Mutating a nanobody against a putative Sphingomonadales endonuclease

The target is a putative endonuclease from Sphingomonadales: MEKGGWLYMTSDRYRGGIYTGVSSHLQRRIWQHREGSGSVFVREYGFTRLVYAERYDEIEHAIRREKAVKKWRREWKIRLIEAMNPDWEDMFDRLGGAL

The starting nanobody, numbered sequentially rather than by an antibody scheme: DVQLVESGGGLVQPGGSLRLSCAASGRSLSLYHSGWFRQAPGKEREFVVAITFFGSKKDAVSLEGRFTISRDNAKNTVYLQINSLRPEDTAVYYCASGSNGVLLSFGTPDGGDYWGQGTLVTVSS

All structures and binding outcomes here are predicted, not measured.

1. With R27K/S56Q, predicted binding goes down. In the starting binder, R27 in CDR1 forms a salt bridge with target D57, and S56 in CDR2 hydrogen-bonds to target R94. Lysine keeps the charge and glutamine stays polar, but both alter reach and geometry. The mutant cannot be placed reliably on the target, and neither mutation can be singled out. The start remains the incumbent.

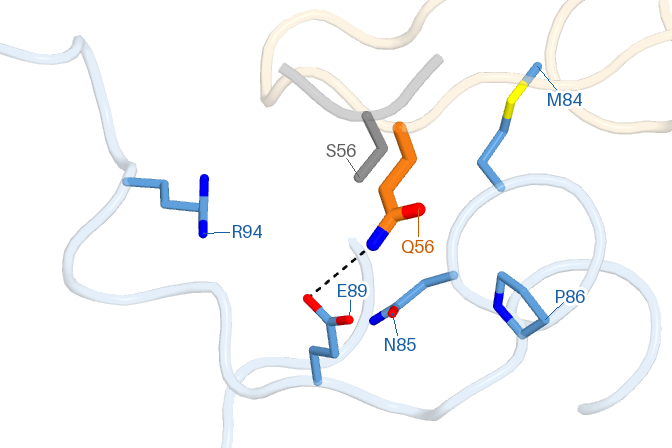
S56Q, with the old side chain in gray, the new one in orange, and target residues including M84 and R94 in blue. Throughout, dashed lines are the polar contacts of just the one model drawn; the text follows the consensus of the predictions, so the two can differ.

2. With F53W/L104F, the complex is predicted to form more readily. Binder F53 in CDR2 rests against target W6, A53 and L95. Tryptophan keeps those contacts, reaches target M91 and R94, and adds a hydrogen bond to the target's A53 backbone. CDR3 position 104 makes no lasting contact before or after, so the larger indole is the likelier contributor, though it is not tested alone. Both mutations carry forward.

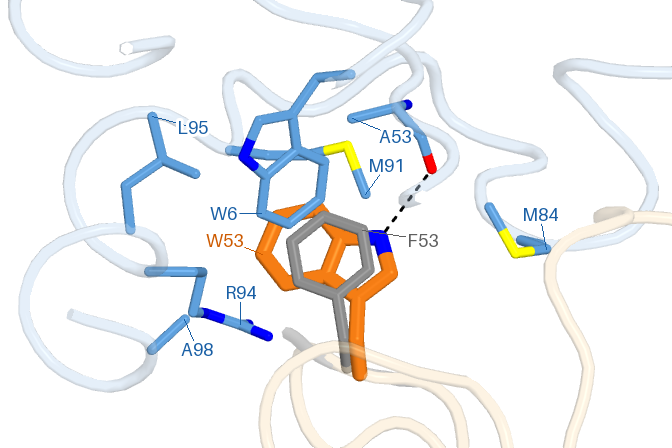
F53W among target W6, A53, M91, R94 and L95.

3. The predicted affinity of Y32G/G101L trails the incumbent's by a wide margin. Binder Y32 in CDR1 lies against target R55 and Y56 and hydrogen-bonds to both the side chain and backbone of target D57. In CDR3, the G101 backbone hydrogen-bonds to target Y52. No dependable model of the complex emerges, but glycine removes the whole phenol group, and leucine may crowd a close approach.

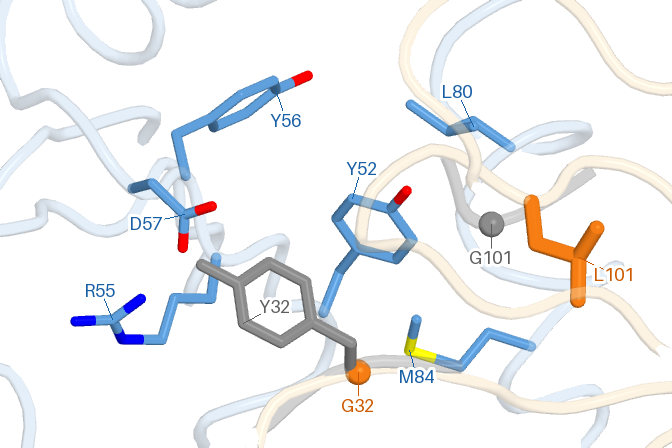
Y32G/G101L near target Y52, R55, Y56 and D57.

4. With Y32A/G101E in place, the nanobody is expected to bind far worse, and its placement is again uncertain. Alanine cannot replace the ring or hydroxyl of binder Y32, while glutamate could bring a poorly solvated charge near target Y52 and M84. Either could account for the loss.

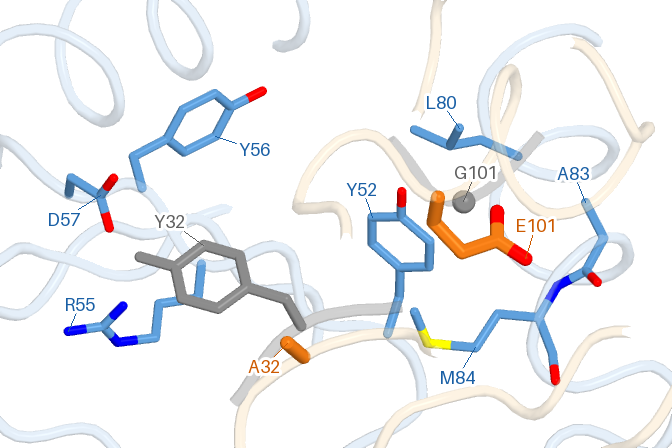
Y32A/G101E near target Y52, D57, L80 and M84.

5. For S99R, the computed verdict is strongly detrimental. Binder S99 in CDR3 hydrogen-bonds to the backbone of target R55 and nestles against target Y56. The arginine mutant has no trustworthy binding geometry. My inference is that a site so close to the target's strand suits a short polar side chain and accommodates a long charged one poorly.

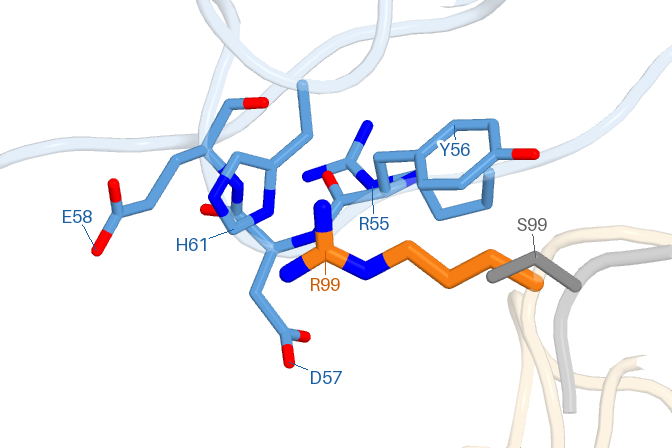
S99R laid onto the earlier design's pose, beside target R55, Y56 and D57.

6. With T52W, predicted binding goes up. This CDR2 position touches target M84 as either threonine or tryptophan, so no new partner explains the gain. A broad aromatic face probably covers the methionine better than a small polar side chain does. W52 joins the incumbent.

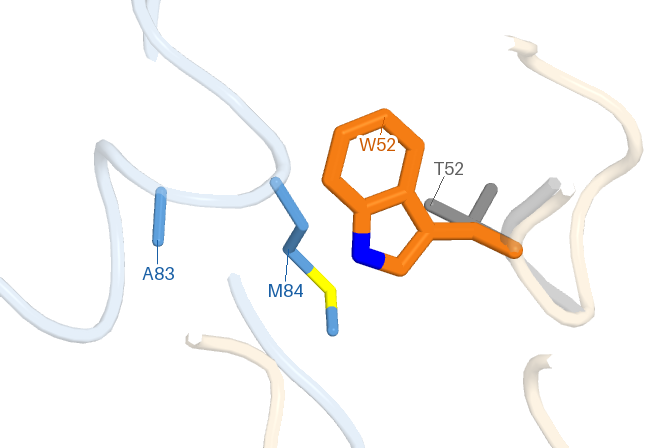
T52W beside target A83 and M84.

7. With W52T/N100T, the modelled complex forms less readily. Binder N100 in CDR3 only grazes target Y52, E54, R65 and L80, whereas threonine settles against E54. Binder F104 picks up target A83, but binder G101 loses its hydrogen bond to target Y52. Although T52 still touches target M84, it undoes the previous gain, so N100T need not be the cause.

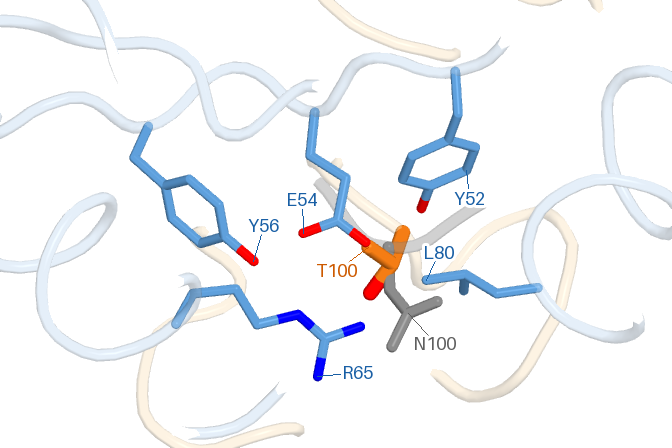
N100T among target Y52, E54, R65 and L80.

8. The computed affinity of W52T/V102A falls short of the incumbent's. Binder V102 in CDR3 leans on target A83, a contact the shorter alanine does not hold. Binder T52 still meets target M84, and binder F104 now does too, without making up the difference. Both mutations shed nonpolar surface at the same patch, which plausibly explains the drop.

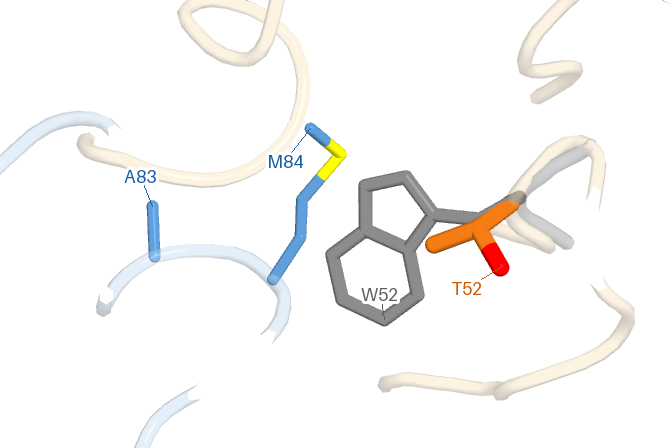
W52T next to target A83 and M84.

9. Carrying L31F/W53Q, the nanobody is expected to bind far worse. In CDR1, F31 keeps leucine's contacts with target W6 and R55 and adds target E2. Binder Q53 retains the hydrogen bond to the target's A53 backbone but loses all of tryptophan's packing. Binder F54 picks up target A53 and L95, and binder W52 gains target A83, while binder Y32 leaves target Y56. The hydrogen bond alone seems a poor substitute for the ring, though L31F may share the blame.

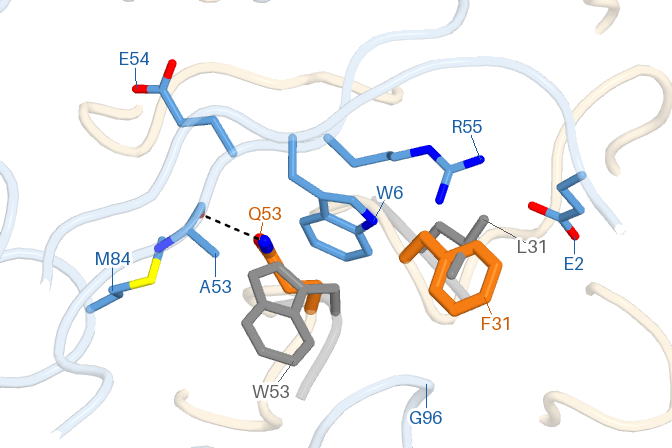
L31F/W53Q with target E2, W6, A53 and R55.

10. F54V/S56R comes out as beneficial in the prediction. In CDR2, V54 keeps phenylalanine's contacts with target M84 and M91 but gives up target R94. Binder R56 trades serine's hydrogen bond to target R94 for one to the target's A83 backbone, and lies along target M84 and P86. Arginine's length and hydrogen-bond donors may suit this helix end. Meanwhile, binder W52 gains target A83, binder D110 forms a salt bridge with target R64, and binder W53 loses target M91. The mutations carry forward together, their separate effects unknown.

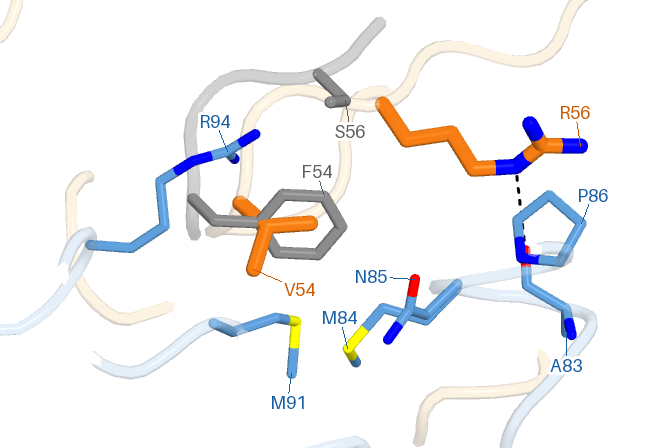
F54V/S56R with target A83, M84, P86, M91 and R94.

11. With Y32E/G111Y, predicted binding drops sharply. Binder E32 loses tyrosine's packing and hydrogen bonding and puts a negative charge near target D57, so repulsion is a likely factor. CDR3 position 111 has no stable contact as either residue, but its neighbor D110 loses both the salt bridge to target R64 and a backbone hydrogen bond to target H61.

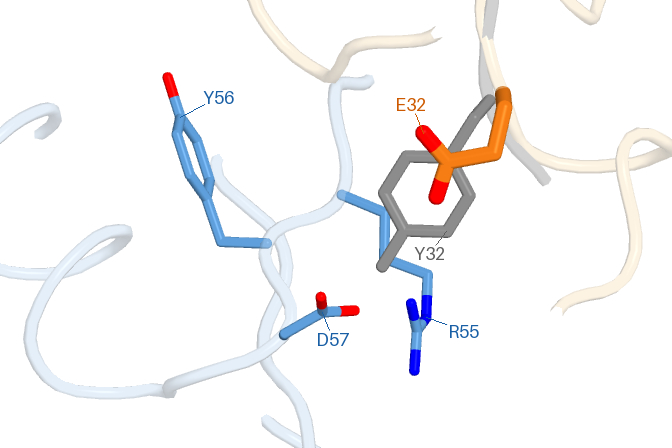
Y32E beside target R55, Y56 and D57.

12. With H33N/G101A, the complex is predicted to form more readily. CDR1 position 33 only brushes target M84 either way. Binder A101 preserves the backbone hydrogen bond to target Y52 and adds packing against that residue and target M84, suggesting that a methyl group fills a small gap, although H33N may contribute. Binder D110 loses its links to target H61 and R64 here too, so they appear dispensable. This mutant becomes the incumbent.

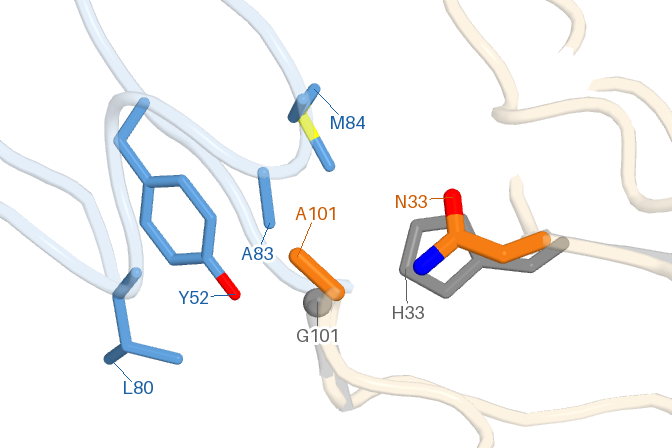
H33N/G101A with target Y52, L80, A83 and M84.

13. The modelled affinity of G112F trails the incumbent's. Neither residue at this CDR3 position holds a target contact, yet binder A101 loses its hydrogen bond and packing, and binder D113 ends up near the like-charged target D57. The effect looks indirect: glycine may permit a loop shape that phenylalanine disfavors.

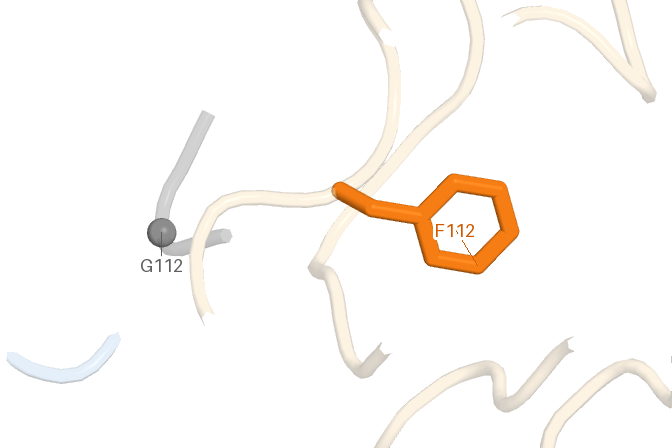
G112F with the old binder laid onto the new pose and no target residue near enough to draw.

14. With R27M/Y32W in place, expected binding is far worse. Methionine abandons the salt bridge between binder R27 and target D57. Binder W32 packs against target R55, Y56 and D57 but lacks tyrosine's hydrogen bonds. Together the mutations strip polar partners from the aspartate, and packing apparently cannot compensate.

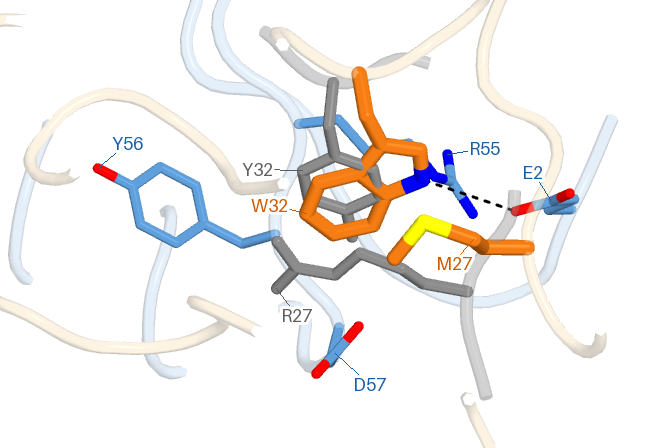
R27M/Y32W near target E2, R55, Y56 and D57.

15. For W52T/S99R, the predicted effect is strongly detrimental, and no reliable bound arrangement is found. The mutant gives up the tryptophan covering target A83 and M84, along with the serine bonded to the target's R55 backbone. This agrees with the single mutants, which favor binder W52 over threonine and S99 over arginine.

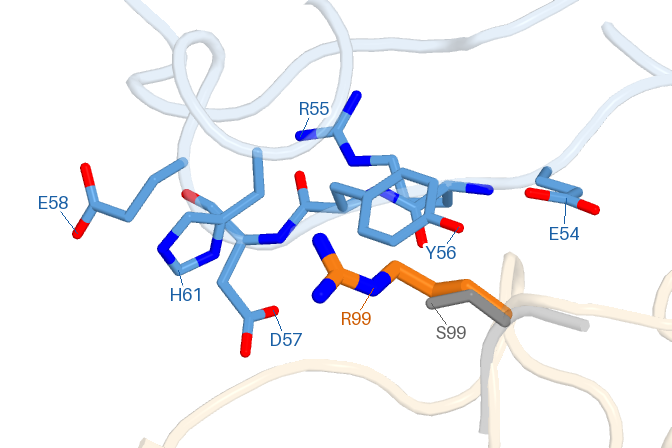
S99R superimposed on the earlier design's pose, with target E54, R55, Y56 and H61.

16. With S99R/G112F, predicted binding falls steeply. Binder R99 still touches target Y56 but loses serine's hydrogen bond to the target's R55 backbone. Binder Y32 loses target Y56 and its bond to the D57 backbone, and binder A101 loses its bond to target Y52. A new hydrogen bond from binder N100 to target Y56 and packing of binder L103 against target W72 do not rescue two mutations that are each unfavorable alone.

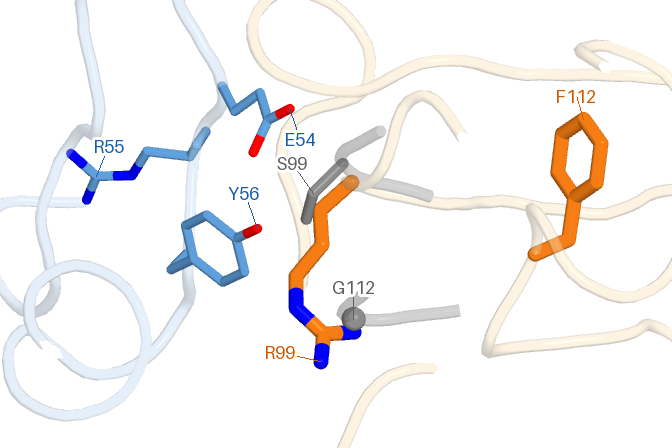
S99R/G112F with target E54, R55 and Y56.

The best design is mutant 12, carrying H33N/T52W/F53W/F54V/S56R/G101A/L104F. Its interface is modelled with confidence, and it is predicted to bind far better than the start.

Its sequence: DVQLVESGGGLVQPGGSLRLSCAASGRSLSLYNSGWFRQAPGKEREFVVAIWWVGRKKDAVSLEGRFTISRDNAKNTVYLQINSLRPEDTAVYYCASGSNAVLFSFGTPDGGDYWGQGTLVTVSS

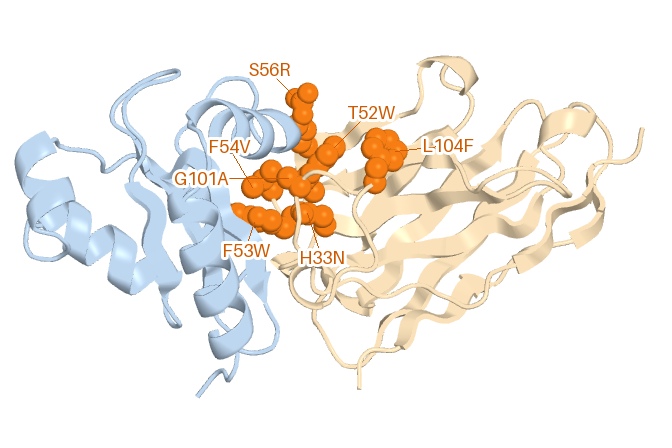
The whole final complex, with the target pale blue, the binder pale orange, and side chains that differ from the start as orange spheres.

The predictions favor large aromatics in CDR2 over the target's nonpolar surface: binder W52 on target A83 and M84, and binder W53 among target W6, A53, M84, R94 and L95. Beside them, valine suffices at binder position 54 when paired with R56, which reaches target M84 and P86.

Along target R55 to D57, they favor specific polar partners: binder R27 for the salt bridge, Y32 for both packing and hydrogen bonds, and a small S99 against the backbone, with L31 supplying packing nearby. In CDR3, the preferred designs have a compact A101 against target Y52 and M84 and keep glycine at 112.

The changes to avoid are arginine at binder position 99, phenylalanine at 112 and a return to threonine at 52. Replacing binder R27 or Y32, putting glutamine at 53, or putting leucine or glutamate at 101 also looks unfavorable, though that evidence comes only from double mutants.